Target, a GFA family protein from Burkholderiales: MTTPSAQGRCYCGAVSVTVSATLGKLSHCHCGQCRRLSGAAFTTWLTAPRDAMALSGAEHLTAFKPTERLERFFCKVCGAHVFTVDERLPTRYGFPAGLFEGVAMEEPKDHYFVSDKAAWFSLPPGARCFGGVSGMEPMGA
Starting binder, a minibinder: GNKEELINQIDDVVFRMLQGAKEDEEIEEIIEEIFEVEEEEEEEGSPEISRRSVRRLSKLIDRLYDKIGNPPIEEIRRFLRELQ

The predicted pose of the binder on its target:
């Protein structure tokens, strides 16, 4: 009945996002694109309906297209990755979960593209791991 | 309702499939058909998903499972079977 909302921002605050909908489950992506664009062992993602997003500071966004159909938006002032748009999924935006604070969410257990995992990162106990050629195939921890 | 939960689960799996994945014509075709069903359900406006849409989604999710069988897709298959 009541629509939940979550608020997130880039590091400098020039861009902020309000999502007025139930957030999707968190997951971790270890693919090479996610590692390089974040500079971390993986990116933790959440999704939300596109019509539930309210964006402040859009004039501070810059875009990068790693593929023909994928566009990633960053704050041009501080560099923070704010959201991603994929033409093949027109109903949702993807957000790096680190933008949001104070949001109660279930601990993510699913790790995708584990075949690309950084050698220096150890998977936590209980992780459900997916890899292989597709990045989505079940594999052992 | 059940419609929102089901659509969220499907769209979350689709998001993950599209991360870093190479283009696959059949997968993209299945995804396009999924969105046709979702769009029709949004136009209906009901919080409950129609039985027609459950049957269509079941067939589409079965095709995804045949391409990449994993627990998240299997969970969606079970959800859809319970709604039939």
């Amino acid at each position: 009945m009541t629509t939940p909302s979550a608020q997130g921002r880039c590091y400098c605050g020039a861009v902020s996002v309000t999502v007025s909908a139930t957030l999707g489950k968190l997951s971790h992506c270890h693919c090479g694109q996610c590692r390089r664009l974040s500079g971390a062992a993986f990116t933790t993602w959440l999704t939300a309906p596109r019509d539930a997003m309210a964006l402040s500071g859009a004039e501070h966004l810059t875009a990068f297209k790693p593929t023909e159909r994928l566009e990633r938006f960053f704050c041009k002032v501080c560099g923070a990755h704010v959201f991603t748009v994929d033409e093949r999924l027109p109903t949702r935006y993807g957000f790096p979960a680190g933008l949001f604070e104070g949001v109660a969410m279930e601990e993510p257990k699913d790790h995708y593209f584990v075949s690309d995992k950084a050698a220096w990162f150890s998977l936590p106990p209980g992780a459900r791991c997916f890899g292989g050629v597709s990045g989505m195939e079940p594999m052992g921890a | 309702g059940n419609k929102e939960e089901l659509i969220n689960q499907i769209d979350d799996v689709v998001f993950r499939m599209l991360q870093g994945a190479k283009e696959d014509e059949e997968i993209e075709e299945i995804i396009e058909e999924i969105f046709e069903v979702e769009e029709e359900e949004e136009e209906e406006g009901s919080p409950e998903i129609s039985r027609r849409s459950v049957r269509r989604l079941s067939k589409l999710i079965d095709r995804l499972y045949d391409k990449i069988g994993n627990p998240p897709i299997e969970e969606i298959r079970r959800f859809l079977r319970e709604l039939q």

Every structure here is computed, and every verdict on binding comes from a predicted interface score; nothing has been measured.

## Leu18 and Pro71

Does changing leucine 18 to tryptophan, together with proline 71 to tryptophan, favour or disfavour binding to the target, compared with the starting design as the first reference?

It disfavours binding, and the predicted loss is large. In the reference, the binder's Leu18, on helix 1, packs against the target's Arg88 and hydrogen-bonds to it through its own backbone. Pro71, at the start of helix 4, packs on the target's Phe130. The variant's pose is too uncertain to show what replaces these contacts. Tryptophan is much bulkier than either original, so crowding may be to blame, at one site or both. The reference stays.

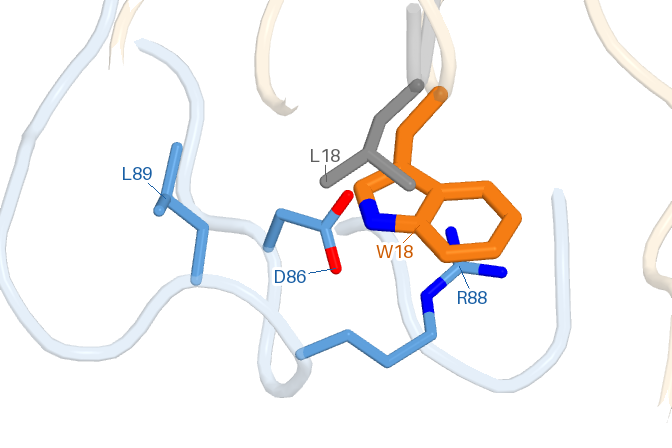
Leucine 18 to tryptophan near the target's Asp86, Arg88 and Leu89, with the old side chain gray, the new one orange and the target blue. Throughout, dashed lines are the polar contacts of just the one model drawn; only those that persist from model to model count as bonds in the text.

## Ala21 and Leu80

How, does the variant with alanine 21 to glycine and leucine 80 to isoleucine fare against the target, compared with the reference?

It fares worse, by prediction. Ala21, in the loop after helix 1, only grazes the target's Phe113, and Leu80, on helix 4, has no lasting contact with the target. With so little to lose at the interface, the contacts don't explain the result, and the variant's own pose is unreliable. The reference is unchanged.

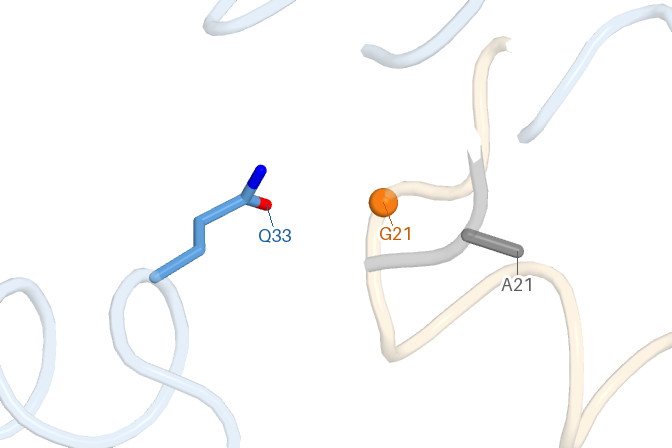
Alanine 21 to glycine, drawn with the target's Gln33.

## Val14 and Glu28

What's the verdict on valine 14 to isoleucine with glutamate 28 to glycine?

Unfavourable, with much weaker predicted binding. Val14, on helix 1, packs on the target's Leu89, and isoleucine is a similar greasy side chain. Glu28, on helix 2, forms salt bridges with the target's Arg69 and Arg88. Glycine has no side chain to offer those arginines, which may account for much of the loss, though the variant has no dependable pose and the edits aren't separated. Neither is kept.

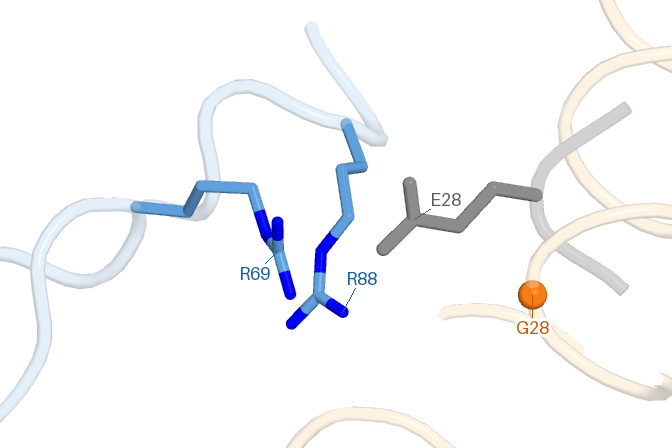
Glutamate 28 to glycine beside the target's Arg69 and Arg88.

## Asp12 and Glu42

Will the target be bound less tightly after aspartate 12 to proline and glutamate 42 to aspartate?

Yes, far less tightly, the model predicts. Asp12, in the middle of helix 1, hydrogen-bonds to the target's Thr47 and pairs with the positive charge of Arg92. Proline can do neither and tends to disrupt a helix, a likely reason for the drop. Glu42, on helix 2, sits near the target's Asp51, a like charge, and aspartate keeps that negative charge. No clear pose emerges for the variant, and the reference stands.

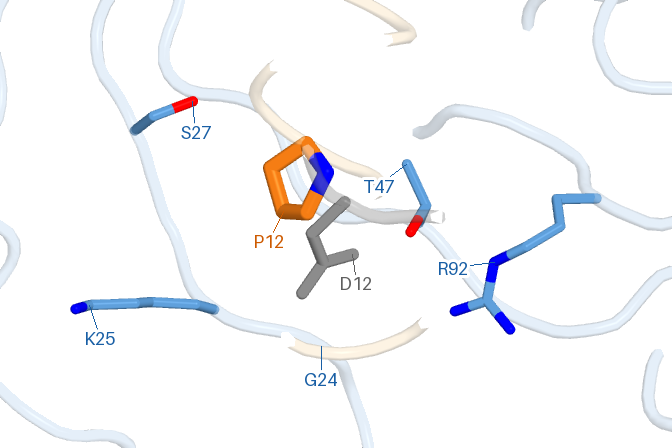
Aspartate 12 to proline among the target's Gly24, Lys25, Ser27, Thr47 and Arg92.

## Glu4 and Pro71

Does glutamate 4 to histidine, paired with proline 71 to tryptophan, leave the binder binding the target better or worse than the reference?

Worse, and by a large predicted margin. Glu4, near the start of helix 1, has no steady contact with the target, whereas Pro71 packs on Phe130. Tryptophan is aromatic, like Phe130, but its bulk may not fit where the compact proline did. The pose can't be trusted enough to confirm this, and both edits are dropped.

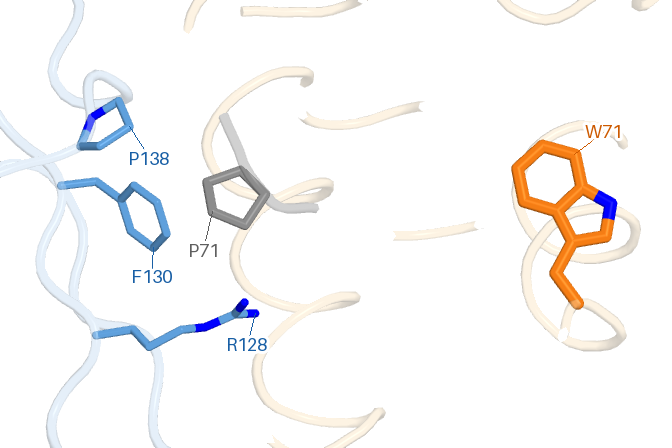
Proline 71 to tryptophan, with the variant laid onto the earlier design's pose, near the target's Arg128, Phe130 and Pro138.

## Arg16 and Gly20

Is binding to the target favoured or disfavoured by arginine 16 to serine with glycine 20 to lysine?

It is disfavoured, according to the prediction. Arg16, on helix 1, hydrogen-bonds to the target's Tyr112 and packs on both Tyr112 and Met136. Gly20, near the end of the same helix, lightly touches Phe113. Serine is probably too short to cover what arginine covered, while lysine adds bulk at a tight spot. With no firm pose, the two effects can't be weighed, and the reference remains.

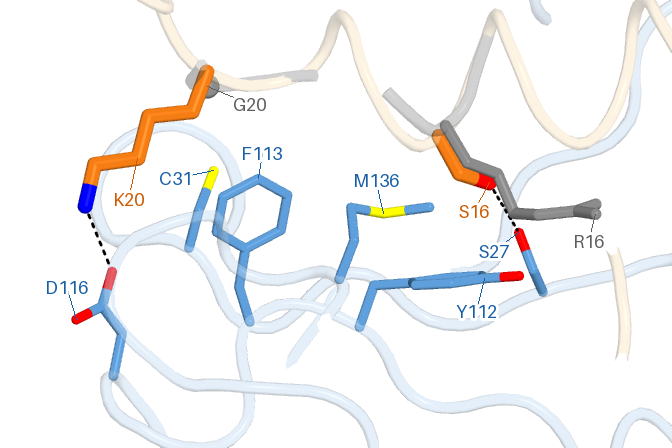
Arginine 16 to serine and glycine 20 to lysine, with the target's Ser27, Cys31, Tyr112, Phe113, Asp116 and Met136.

## Phe15 and Leu18

Could phenylalanine 15 to tyrosine, with leucine 18 to isoleucine, change how the binder fares against the target?

It fares worse in the prediction. Phe15, on helix 1, is buried against the target's Trp45, Thr47, Thr84, Leu89 and Gly94, while Leu18 packs on Arg88. Tyrosine adds a polar hydroxyl to a largely greasy setting, which may be costly. Again the modelled pose is doubtful and the edits came together, so the reference is kept.

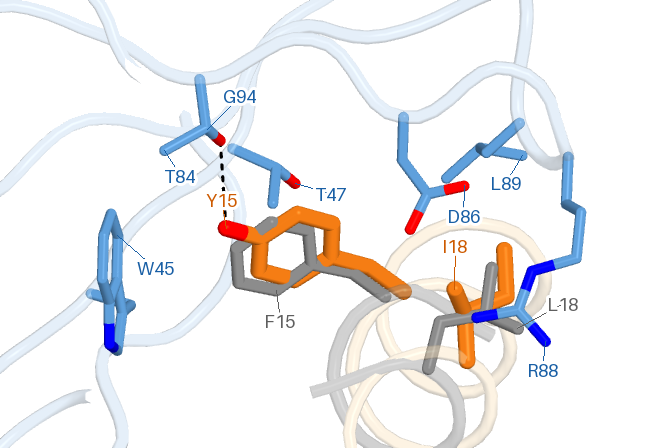
Phenylalanine 15 to tyrosine and leucine 18 to isoleucine, with the target's Trp45, Thr47, Thr84, Asp86, Arg88, Leu89 and Gly94.

## Met17 and Glu28

What's the verdict on methionine 17 to tyrosine with glutamate 28 to asparagine?

Favourable: predicted binding improves. Tyr17, on helix 1, still packs on the target's Met136, as methionine did. On helix 2, Asn28 gives up the salt bridges to Arg69 and Arg88 but hydrogen-bonds to Arg88. Elsewhere, the binder's Asp11 gains a salt bridge with Arg92, and Ala21 now packs on Phe113. These gains may outweigh the lost charge pairs, though neither edit can claim the credit alone. Both carry forward into the new reference.

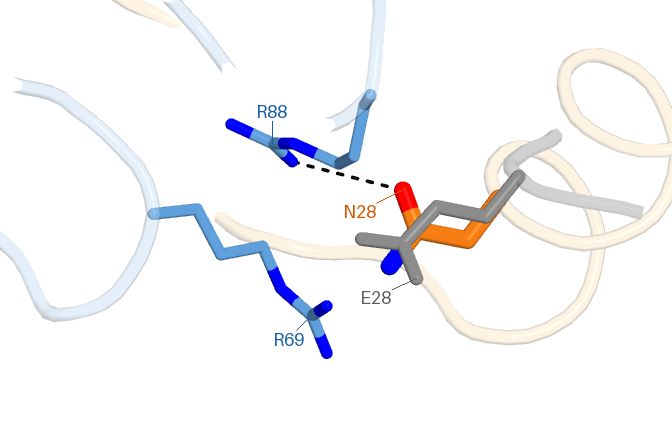
Glutamate 28 to asparagine beside the target's Arg69 and Arg88.

## Phe15 and Ile31

Will the target be bound less tightly after phenylalanine 15 to leucine and isoleucine 31 to methionine?

Yes, less tightly, by prediction. Leu15 keeps only its packing on the target's Thr47, losing Trp45, Thr84, Leu89 and Gly94. Ile31, on helix 2, merely brushed Arg88, and methionine has no steady contact. Asp11 also loses its salt bridge with Arg92. The smaller, non-aromatic leucine probably fills the site less well. The reference is untouched.

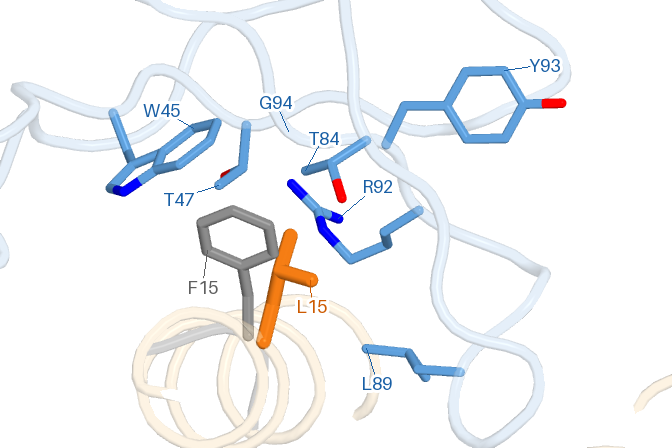
Phenylalanine 15 to leucine, with the target's Trp45, Thr47, Thr84, Leu89, Arg92, Tyr93 and Gly94.

## Gly20 and Pro72

Does the binder bind the target better or worse than the reference after glycine 20 to lysine and proline 72 to tyrosine?

Far worse, in the model's estimate. Lys20 now packs on the target's Phe113. Tyr72, on helix 4, exchanges proline's packing on Phe130 for a hydrogen bond and packing with Asp110. The binder's Arg16 gains a salt bridge with Asp110, but Asp11 loses the one with Arg92, and Phe15 comes away from Leu89. New polar contacts apparently don't repay the lost ones. Neither edit is adopted.

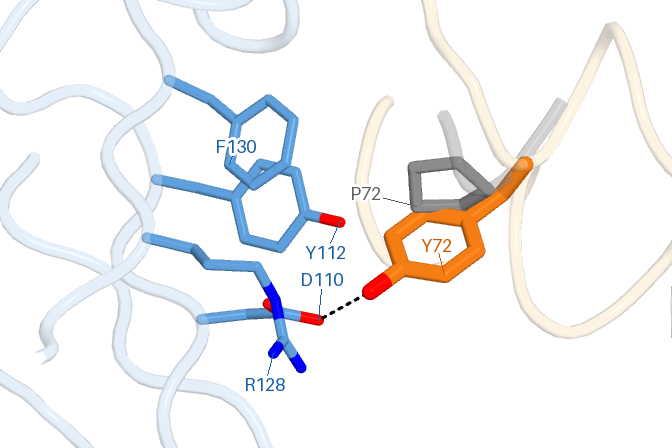
Proline 72 to tyrosine, with the target's Asp110, Tyr112, Arg128 and Phe130.

## Ile68 and Pro71

Is binding favoured or disfavoured by isoleucine 68 to lysine with proline 71 to aspartate?

Strongly disfavoured, as predicted. Ile68, on helix 3, packs on the target's Ser134 and Met136, and Pro71 packs on Phe130. Both edits put a charge where a greasy side chain met the target, a plausible cause of the loss. The pose is unclear, so their shares can't be told apart. The reference holds.

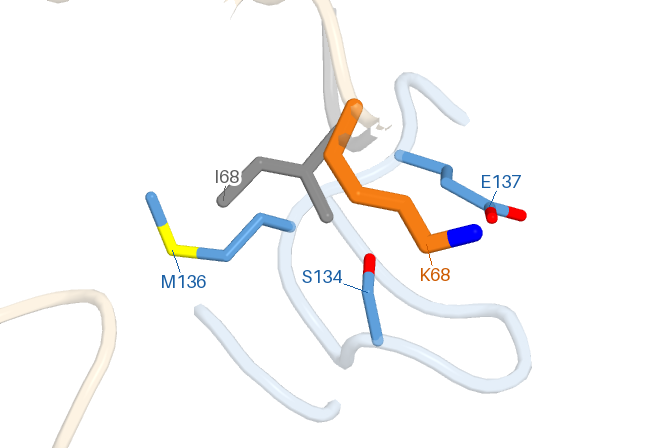
Isoleucine 68 to lysine, with the target's Ser134, Met136 and Glu137.

## Asp11 and Gly69

How does the variant with aspartate 11 to glutamine and glycine 69 to tyrosine fare against the target?

It fares worse, the prediction says. Gln11, on helix 1, still packs on the target's Leu89 and Arg92 but loses the hydrogen bond to Thr91 and the salt bridge with Arg92. Glutamine carries no charge, so the lost pairing with Arg92 may matter. Tyr69, in the loop before helix 4, adds only faint contact around Met136, Glu137 and Pro138. The reference stays in place.

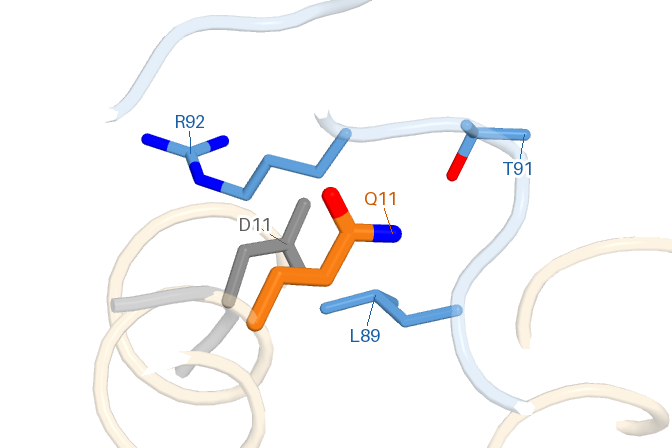
Aspartate 11 to glutamine, with the target's Leu89, Thr91 and Arg92.

## Asp11 and Glu23

What's the verdict on aspartate 11 to glutamate with glutamate 23 to arginine?

Neutral: predicted binding is about unchanged. Glu11 keeps every contact aspartate had, with Leu89, Thr91 and Arg92. In the loop after helix 1, Arg23 loses the salt bridges to the target's Arg69 and Arg88, as expected when positive faces positive. The binder's Gln19 gains a hydrogen bond to Arg72, which may offset part of this. The edits aren't carried forward.

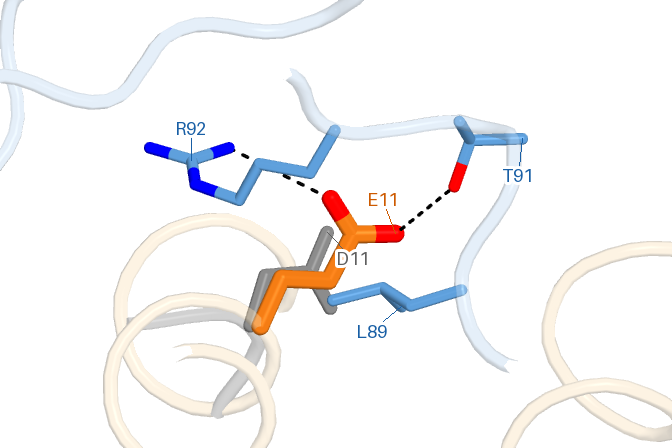
Aspartate 11 to glutamate, with the target's Leu89, Thr91 and Arg92.

## Arg16 and Lys22

Will the target be bound less tightly after arginine 16 to asparagine and lysine 22 to arginine?

No, more tightly, by prediction. Asn16 hydrogen-bonds to the target's Ser27 and still packs on Tyr112 and Met136. Lys22, in the loop after helix 1, had no steady contact; Arg22 packs on Phe113 and Ser134, pairs with Asp116 and hydrogen-bonds to the backbone of Val133. That new set of contacts, including opposite charges, may drive the gain, though the edits came together. Both enter the new reference.

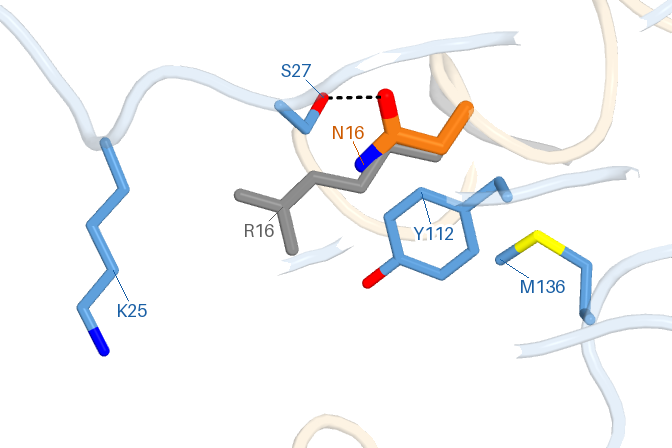
Arginine 16 to asparagine, with the target's Lys25, Ser27, Tyr112 and Met136.

## Asn16 and Ile68

Does asparagine 16 to tyrosine, with isoleucine 68 to methionine, leave the binder binding better or worse than the reference?

Neither; predicted binding looks about equal. Tyr16 packs on the target's Ser27, Trp45, Tyr112 and Met136 and hydrogen-bonds to the backbones of Ser27 and Trp45. Met68 packs on Ser134 and Met136. Against that, the binder's Asn70 loses its contacts with Phe130 and Met136, and Pro71 shifts from Phe130 to Met136. Gains and losses may simply cancel. The reference remains.

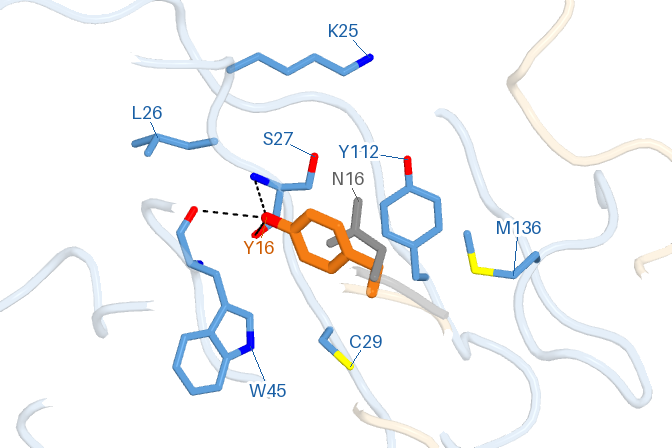
Asparagine 16 to tyrosine, with the target's Lys25, Leu26, Ser27, Cys29, Trp45, Tyr112 and Met136.

## Asp12 and Gln19

Is binding favoured or disfavoured by aspartate 12 to glutamate with glutamine 19 to isoleucine?

It is favoured, in the prediction. Glu12 loses the hydrogen bond to Thr47 and the salt bridge with Arg92, and packs on the target's Gly24 instead. Gln19, on helix 1, only skimmed its neighbours; Ile19 packs firmly on Cys29, Trp45, Leu70 and Thr84. A greasy side chain probably suits that pocket better than a polar one, although no variant tests it alone. Both edits join the reference.

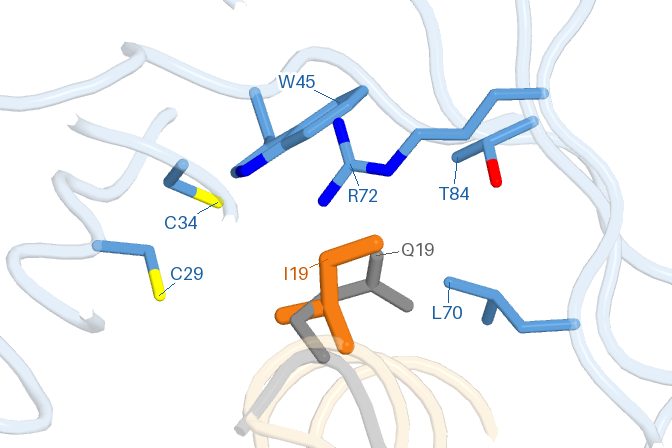
Glutamine 19 to isoleucine, with the target's Cys29, Cys34, Trp45, Leu70, Arg72 and Thr84.

## Asp11 and Glu12

How does the variant with aspartate 11 to asparagine and glutamate 12 to glutamine fare compared with the reference?

It fares about equally, by prediction. Asn11 keeps its packing on the target's Leu89 but not on Arg92. Gln12 leaves Gly24 and hydrogen-bonds to Thr47. The binder's Glu23 gains a salt bridge with Arg69, while Ile19 loses Leu70. These small exchanges may balance out. The reference is not replaced.

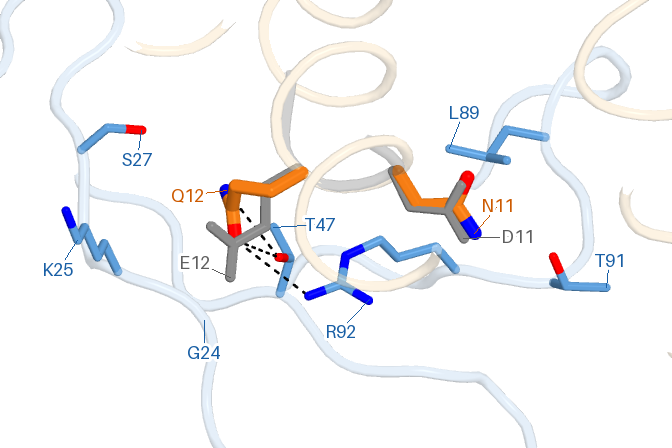
Glutamate 12 to glutamine and aspartate 11 to asparagine, with the target's Gly24, Lys25, Ser27, Thr47, Leu89, Thr91 and Arg92.

## The overall best

Which design comes out on top? It is the variant with Glu12 and Ile19, which also carries Asn16, Tyr17, Arg22 and Asn28, and it is predicted to bind far better than the starting design.

Best design: GNKEELINQIDEVVFNYLIGAREDEEINEIIEEIFEVEEEEEEEGSPEISRRSVRRLSKLIDRLYDKIGNPPIEEIRRFLRELQ

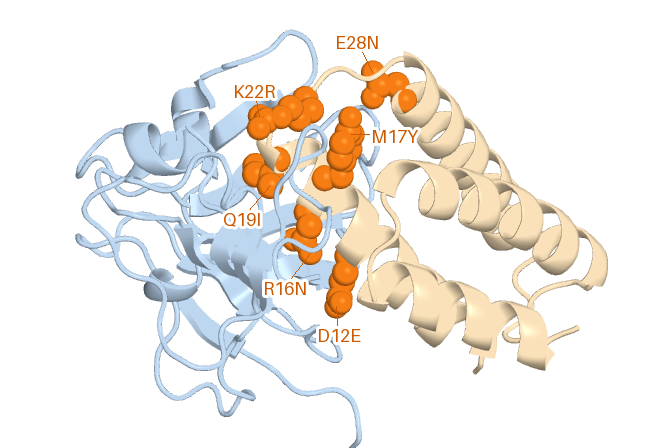
The whole final complex, with the target pale blue, the binder pale orange and the side chains that differ from the start as orange spheres.

## What does this target want from a binder?

The predictions favor a first helix that carries most of the interface. Position 15 wants phenylalanine, against Trp45, Thr47, Thr84 and Gly94; tyrosine and leucine both came with losses. Position 19 appears to suit a greasy side chain such as isoleucine. Leucine is the safest choice at 18, and glycine at 20, where lysine was in two losing pairs.

Position 16 is more forgiving: asparagine and tyrosine both look workable, while serine came with a loss. Position 12 accepts aspartate, glutamate or glutamine, but proline there came with a large loss. At 11, glutamate and asparagine hold level, while glutamine came with a loss.

Around the rim, arginine at 22 can reach Asp116, and asparagine at 28 can serve Arg88, where glycine came with a large loss. Opposite charges look useful but not always essential, since losing Glu23's salt bridges left the prediction level.

At the far end, compact prolines at 71 and 72 suit Phe130; tryptophan or aspartate at 71, and tyrosine at 72, all came with large losses. Position 68 favors isoleucine or methionine over lysine. Because every variant paired two edits, these single-position lessons remain tentative.